User: What surface does this 77-residue minibinder cover on its target, the sigma 54 modulation protein/ribosomal protein S30EA from Chlorobiales?

Target: MHTPHLAESAMKVQFTLRHAANNAAVEAYARAAVVEFNKYFDGVTDCHIVLDHQKNDRVLNKLAEITAHVHNHTFVSKEAAETYEKAIDACVANICKQLQKHKEKIRHL

Starting binder: SAQSSRAMLRIFAQNFREGFKYEMSRLRKALKKAKEGGGDDDDVEEVEEAMKELKDLLEAFARLYRRLMARIKKQQQ

Here is the predicted structure of the unmutated complex.
């Protein structure tokens, strides 16, 4: 019995944990959050999420870096926050702004 | 499509729920062990902070889920 494979209908997401503990709930949050990219541009095929931790700022010690791949372009954001979800949200917001600018540039050509 | 997006969100919610249950169970066991191990205040406080962060993550996911679902509902108009 075949169930439609949802990975074929969604962008591919890769994770790298550097100085961050494995946390399946944070991973699930991040995979849902990057769906926001499709609001602005439906050509995002892959993204890579890096979670890290830094000790040089006791408050903003959670790091996220998200790289989104679109045909010939790469969009990157790296953000620090008090929690991983806040860092992820900031990355997503920043990349969405970049995607919106890219979409507007293409529209004016 | 809206149906495909709803199905995807349900999978995301299920995966988050499973991850949350796993992590909370792990932290509850760690808390019990820290209290049995002589009750070092730093060890207990560390686990309690992690539990608070996990609960905050649940609230963040709920907000994200509502935003994504509202977007799908608007697209169905």
């Amino acid at each position: 019995m075949h169930t439609p494979h949802l990975a074929e209908s969604a962008m591919k997401v890769q994770f790298t944990l550097r100085h961050a503990a494995n946390n399946a709930a944070v991973e699930a949050y991040a995979r849902a959050a990057v769906v926001e990219f499709n609001k602005y541009f439906d050509g995002v095929t892959d993204c890579h999420i890096v979670l890290d931790h830094q000790k040089n700022d006791r408050v903003l010690n959670k790091l996220a870096e998200i790289t989104a791949h679109v045909h010939n372009h790469t969009f990157v954001s790296k953000e620090a926050a008090e929690t991983y979800e806040k860092a992820i949200d900031a990355c997503v917001a920043n990349i969405c702004k970049q995607l919106q600018k890219h979409k507007e540039k293409i529209r004016h050509l | 499509s809206a149906q495909s997006s709803r199905a995807m969100l349900r999978i995301f919610a299920q995966n988050f729920r499973e991850g949350f249950k796993y992590e909370m169970s792990r932290l509850r066991k760690a808390l019990k062990k820290a209290k049995e191990g002589g009750g070092d205040d730093d060890d207990v406080e560390e686990v309690e902070e992690a539990m608070k962060e996990l609960k905050d993550l649940l609230e963040a996911f709920a907000r994200l889920y509502r935003r994504l679902m509202a977007r799908i509902k608007k697209q169905q108009q």

Model: Mostly a helical face running from target Ala24 to Lys39, where small alanines lie among Val26, Tyr29 and Val35. The binder's first helix lays Met8, Phe12 and Phe16 against it. Its second adds Leu57, Ala60, Phe61 and Leu64 around target Tyr29, while two arginines pair with target Glu36. All structures and outcomes here are computed, and only experiments could confirm them.

User: How does a mutant with Phe16Trp, Glu23Lys and Leu64His fare?

Model: Phe16 rests on target Ala25 and Ala28, Glu23 on target Asn23, and Leu64 on target Tyr29, Ala32 and Ala33. The mutant ranks far worse than the starting design, our incumbent. It has no reliable placement; a polar histidine may suit that nonpolar patch poorly, but any of the swaps could be responsible.

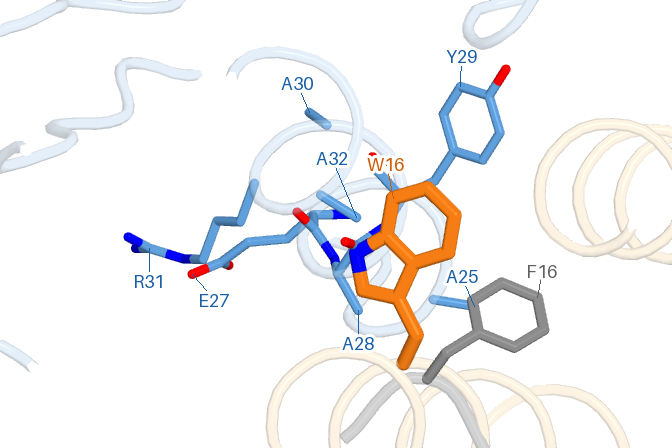
Phe16Trp overlaid on the incumbent's pose near target Ala25 and Ala28, with the old side chain gray, the new one orange and target residues blue. Each close-up shows one of several predicted models, with close polar atoms joined by dashes; some don't hold up in repeat predictions, and the text doesn't count them.

User: What about Ser4Thr, Leu57Tyr and Leu64Met?

Model: Ser4 has no lasting contact, Leu57 nestles among target Ala25, Val26, Tyr29 and Glu85, and Leu64 covers the patch just described. The predicted loss is large, with no dependable pose. Tyrosine may be too bulky at position 57, though its effect isn't isolated.

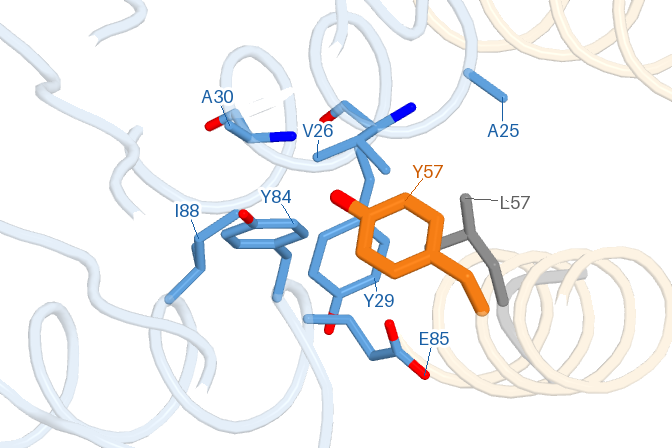
Leu57Tyr overlaid on the incumbent's pose beside target Ala25, Val26, Tyr29 and Glu85.

User: And Ser4Glu, Asp56Tyr and Leu57Val?

Model: Ser4 lacks a partner and Asp56 only grazes target Glu85, while Leu57 fills its niche beside target Val26. This mutant underperforms badly in silico. Its position is uncertain, but shortening the leucine could loosen the packing, and the other swaps may contribute.

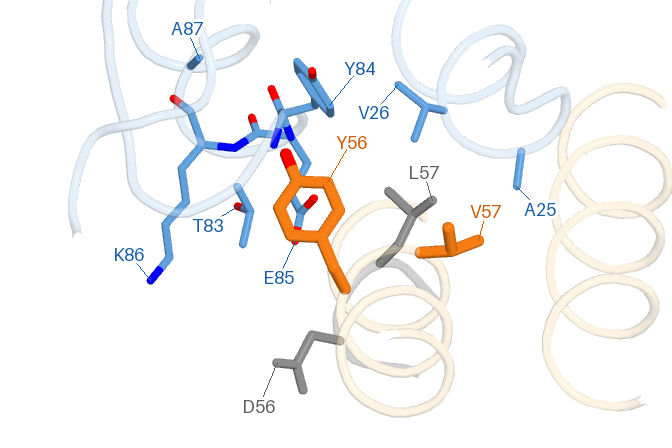
Leu57Val and Asp56Tyr superimposed on the incumbent's pose near target Ala25, Val26 and Glu85.

User: What does Glu23Asp do alone?

Model: Glu23 leans on Asn23, in a target loop. The swap is strongly disfavored by the calculation, and no trustworthy complex emerges. Aspartate keeps the charge but is one carbon shorter, so reach or helix stability may matter.

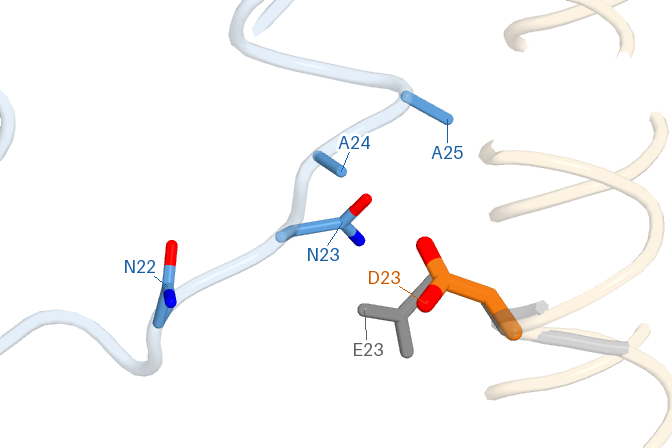
Glu23Asp overlaid on the incumbent's pose near target Asn22 and Asn23.

User: How about Phe16Leu, Glu53Asp and Leu57Tyr together?

Model: Phe16 and Leu57 both meet target Ala25, and Glu53 forms a salt bridge with target Lys62. The combination ranks far worse and cannot be placed reliably. Reshaping two hydrophobic contacts may spoil the fit, but the blame can't be divided.

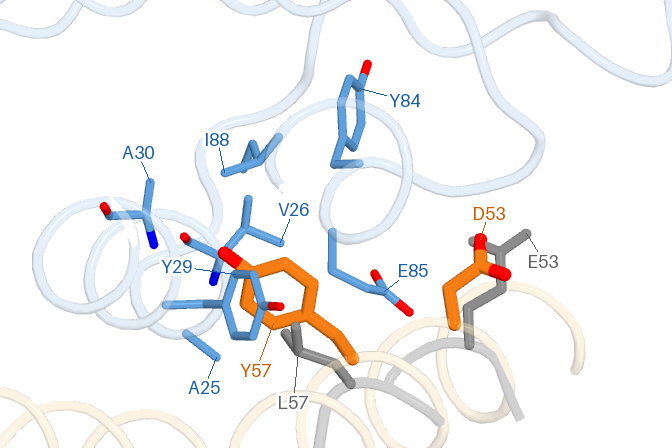
Leu57Tyr and Glu53Asp superimposed on the incumbent's pose near target Val26, Tyr29 and Glu85.

User: What happens with Ser5Gln?

Model: Ser5, early in the first helix, has no persistent contact with the target. The swap is predicted to improve binding, and this mutant becomes the incumbent. Gln5 has no steady partner either, so contacts don't explain the gain. Glutamine's greater tendency to form helices is one possibility.

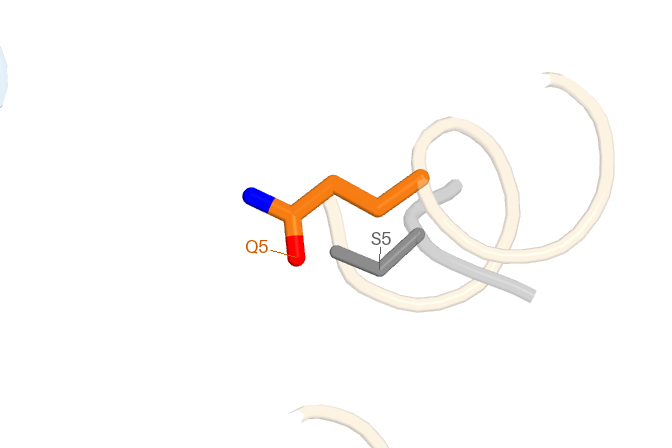
Ser5Gln, with no target residue near enough to draw.

User: With Gln5 in place, what about Leu57Val by itself?

Model: Leu57 still sits against target Ala25, Val26, Tyr29 and Glu85. Valine brings a large predicted loss and leaves the pose unresolved. Being shorter and branched near the backbone, it probably fills this niche less well and supports the helix less.

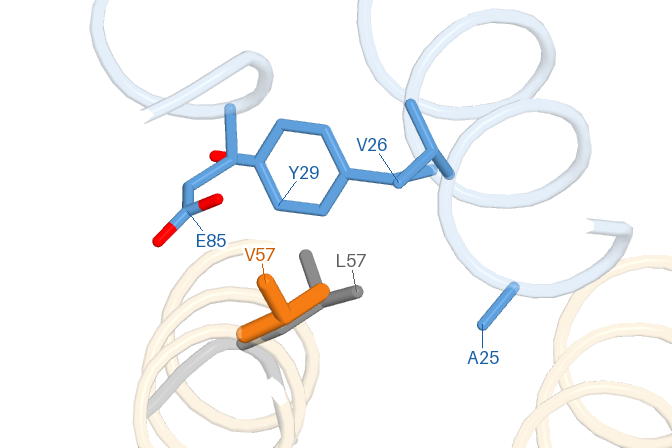
Leu57Val with target Ala25, Val26, Tyr29 and Glu85.

User: And Phe12Asn, Phe61Met and Arg71Phe?

Model: Phe12 covers target Arg31, Ala32 and Val35, and Phe61 meets target Tyr29. Arg71 engages the target through a salt bridge to Glu36, a hydrogen bond to the Val35 backbone and packing against Lys39. The calculation heavily disfavors this mutant and gives no clear pose. Losing both aromatic contacts and a charge pair is a plausible collective cause.

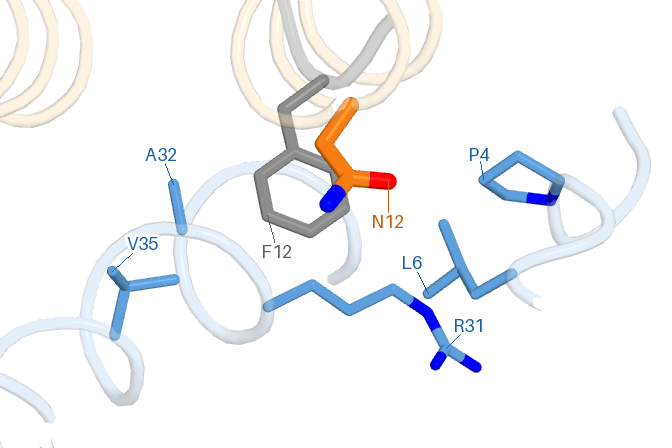
Phe12Asn overlaid on the incumbent's pose near target Arg31, Ala32 and Val35.

User: How does Glu23Asp fare in the Gln5 background?

Model: Glu23 still contacts target Asn23. Once again the mutant ranks far worse, without a reliable placement. Whatever Gln5 contributes apparently doesn't make up for the shorter side chain.

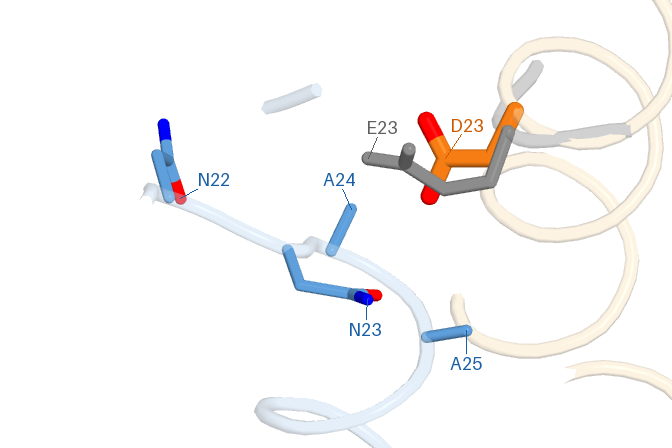
Glu23Asp superimposed on the incumbent's pose beside target Asn23 and Ala24.

User: What about Asn15Ile?

Model: Asn15, in the first helix, just brushes target Met1 and Ala28. Isoleucine is predicted to impair binding severely. No convincing pose results, and such faint original contacts don't explain why.

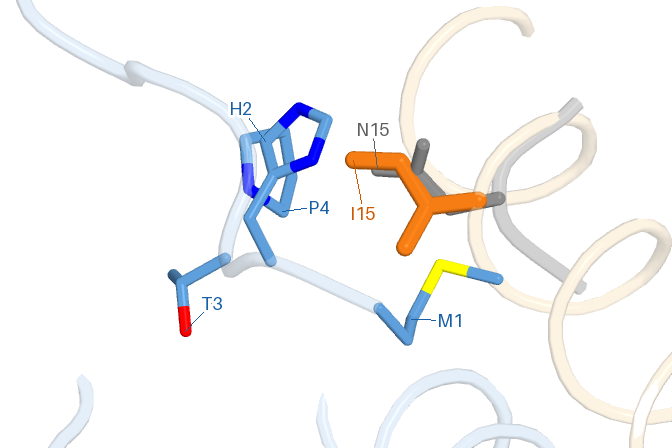
Asn15Ile overlaid on the incumbent's pose near target Met1 through Pro4.

User: And Phe16Leu on its own?

Model: Phe16 lies across target Ala25 and Ala28. Leucine underperforms by a wide margin in silico, with no settled pose. Alanines offer a shallow surface, which a broad ring probably covers better than a smaller, branched side chain.

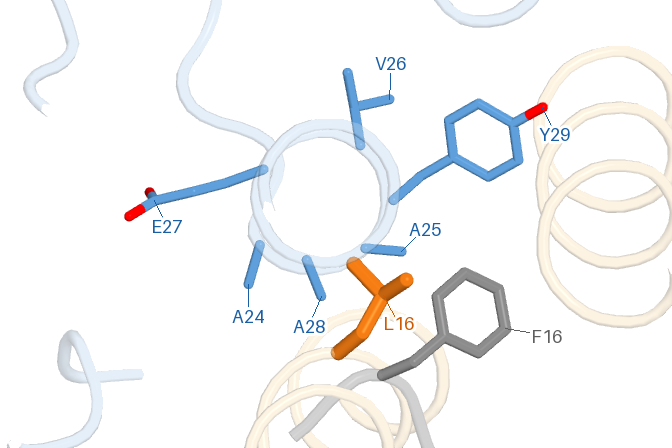
Phe16Leu superimposed on the incumbent's pose beside target Ala25 and Ala28.

User: What does Glu23Phe do?

Model: It replaces the glutamate beside target Asn23 with a nonpolar ring. The result is a large predicted loss and an uncertain placement. Since aspartate also loses, this position may prefer a side chain that is both long and polar.

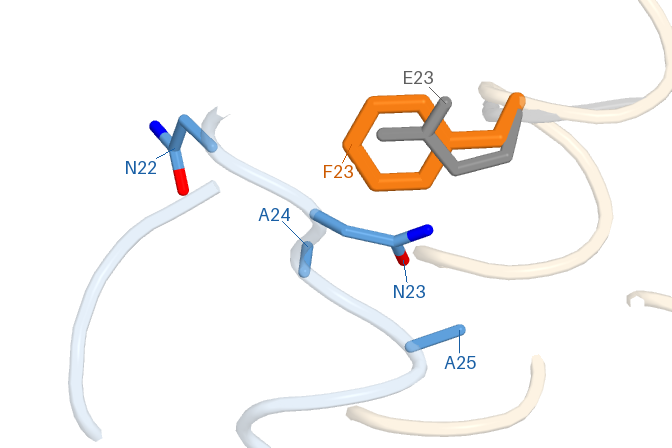
Glu23Phe overlaid on the incumbent's pose near target Asn22 through Ala25.

User: How about Phe20Met?

Model: Phe20, in the first helix, makes only glancing contact with target Ala25. Methionine ranks far worse and yields no dependable complex. That light contact explains little, though the ring might help brace the binder's own helices.

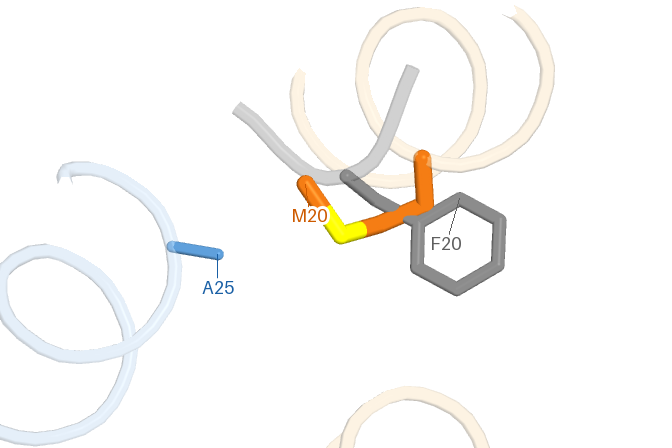
Phe20Met beside target Ala25.

User: And Leu68Tyr?

Model: Leu68, in the second helix, presses against target Val35 and Glu36. Tyrosine is sharply disfavored by the calculation, and its contacts can't be assigned. The larger ring may crowd the area where the binder's arginines reach target Glu36.

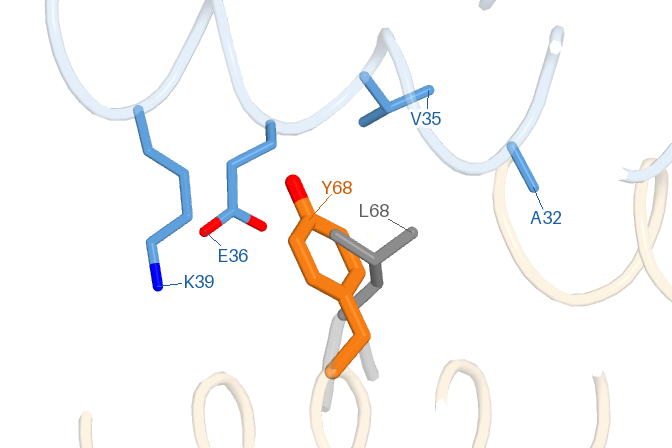
Leu68Tyr with target Ala32, Val35, Glu36 and Lys39.

User: What comes of Ser4Tyr, Ile11Leu and Asn15Phe?

Model: In this incumbent Ser4 grazes target Glu8, Ile11 has no regular partner, and Asn15 skims target Met1 and Ala28. The mutant greatly underperforms in silico and lacks a credible pose. Both replacements of Asn15 are hydrophobic, which could matter, but this one isn't isolated.

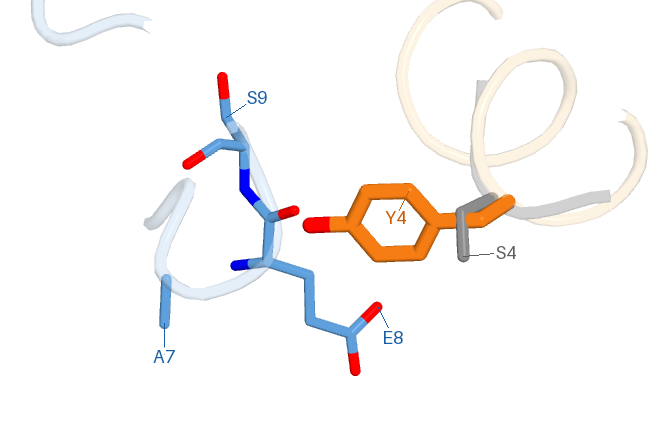
Ser4Tyr overlaid on the incumbent's pose near target Ala7, Glu8 and Ser9.

User: What about Phe20Ser, Leu64Ile and Arg71Gln?

Model: Phe20 brushes target Ala25, Leu64 covers target Tyr29, Ala32 and Ala33, and Arg71 pairs with target Glu36. Together the swaps are predicted to impair binding greatly, leaving no clear placement. The missing ring, altered branching and lost charge could each contribute.

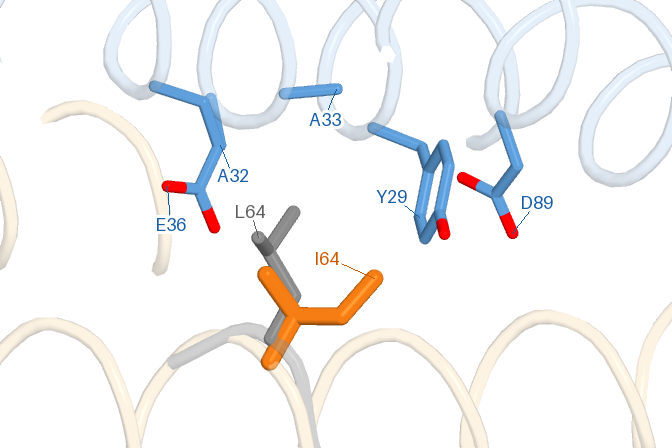
Leu64Ile superimposed on the incumbent's pose near target Tyr29, Ala32 and Ala33.

User: And Ala60Tyr?

Model: Ala60 tucks its methyl group against target Tyr29. This mutant ranks far worse, with its pose unresolved. There is probably too little room for another ring where the helices approach so closely.

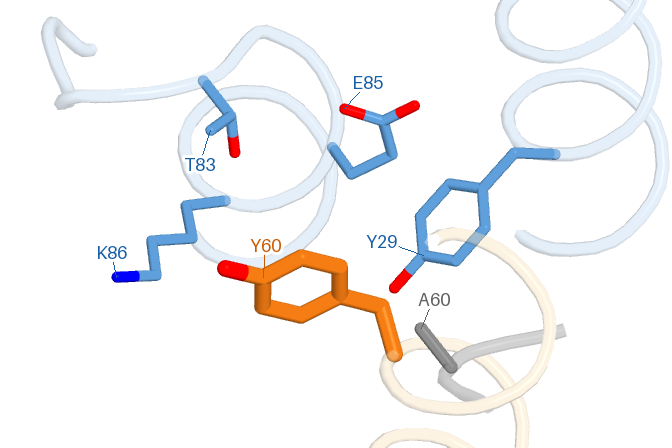
Ala60Tyr with target Tyr29, Thr83, Glu85 and Lys86.

User: How do Ser4Ala, Phe20Tyr and Glu53Asp fare together?

Model: Ser4, Phe20 and Glu53 lightly touch target Glu8, Ala25 and Glu85, respectively; the starting salt bridge to target Lys62 is already absent. The mutant outperforms the incumbent in silico and takes its place. Contacts stay light: Ala4 with target Leu6, Tyr20 with target Ala25, and Asp53 with target Thr83 and Glu85. Meanwhile, binder Phe12 loses its packing against target Val35, as does binder Glu23 against target Asn23. The contacts don't explain the gain. Alanine may steady the helix while tyrosine preserves the ring, but no swap can be credited alone.

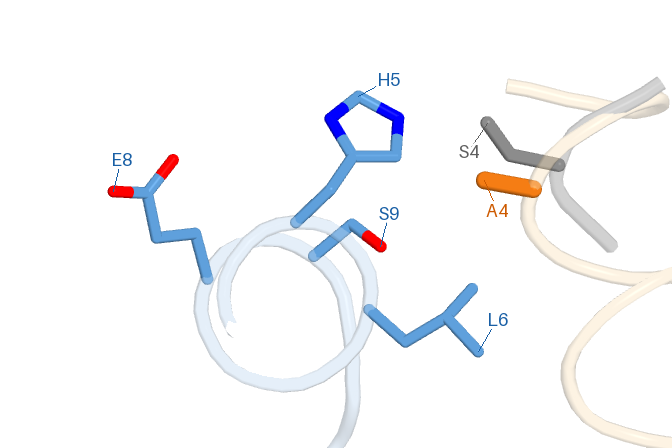
Ser4Ala with target His5, Leu6, Glu8 and Ser9.

User: What about Phe12Leu, Leu54Asp and Arg67Asn?

Model: Phe12 now rests on target Arg31 and Ala32, Leu54 has no steady target contact, and Arg67 forms a salt bridge with target Glu36. The mutant ranks worse, so the incumbent stays. Leu12 keeps the same partners and Asp54 gains none, but Asn67 loses the salt bridge, and binder Arg71 loses its hydrogen bond to the backbone of target Val35. Weaker polar anchoring is a likely contributor, though the swaps aren't separated.

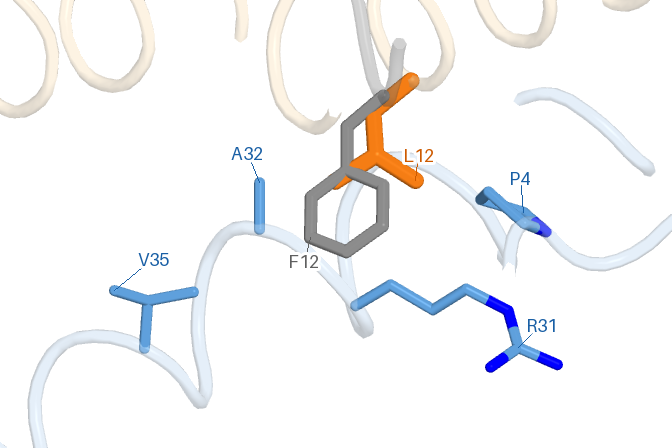
Phe12Leu with target Pro4, Arg31, Ala32 and Val35.

User: Which design ranks best overall?

Model: The one carrying Ser4Ala, Ser5Gln, Phe20Tyr and Glu53Asp, which ranks better than the start and has a confidently predicted interface.

Final binder: SAQAQRAMLRIFAQNFREGYKYEMSRLRKALKKAKEGGGDDDDVEEVEEAMKDLKDLLEAFARLYRRLMARIKKQQQ

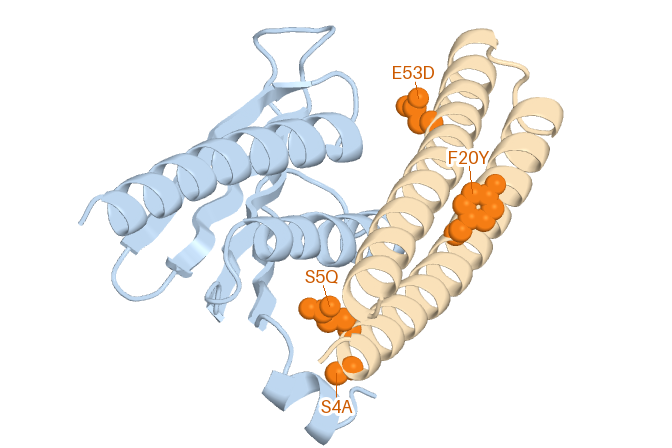
The whole final complex, with the target pale blue, the binder pale orange and the side chains that differ from the start as orange spheres.

User: So what does this target want from a binder?

Model: The predictions favor closely fitted hydrophobic side chains along its alanine-rich helix. Single swaps support a ring at binder position 16, leucines at 57 and 68, and a small residue at 60, facing target Tyr29. Binder Ala7, Met8, Phe12, Phe61 and Leu64 complete the modelled packing, while Arg67 and Arg71 supply positive charge for target Glu36, though none of these is tested alone.

At the binder's margins, the predictions favor keeping Asn15, Glu23 and an aromatic residue at 20, and the gains come from modest swaps at positions with little or no target contact. They disfavor shrinking binder Phe16 or Leu57, putting bulky rings at 60 or 68, and combinations that remove either arginine.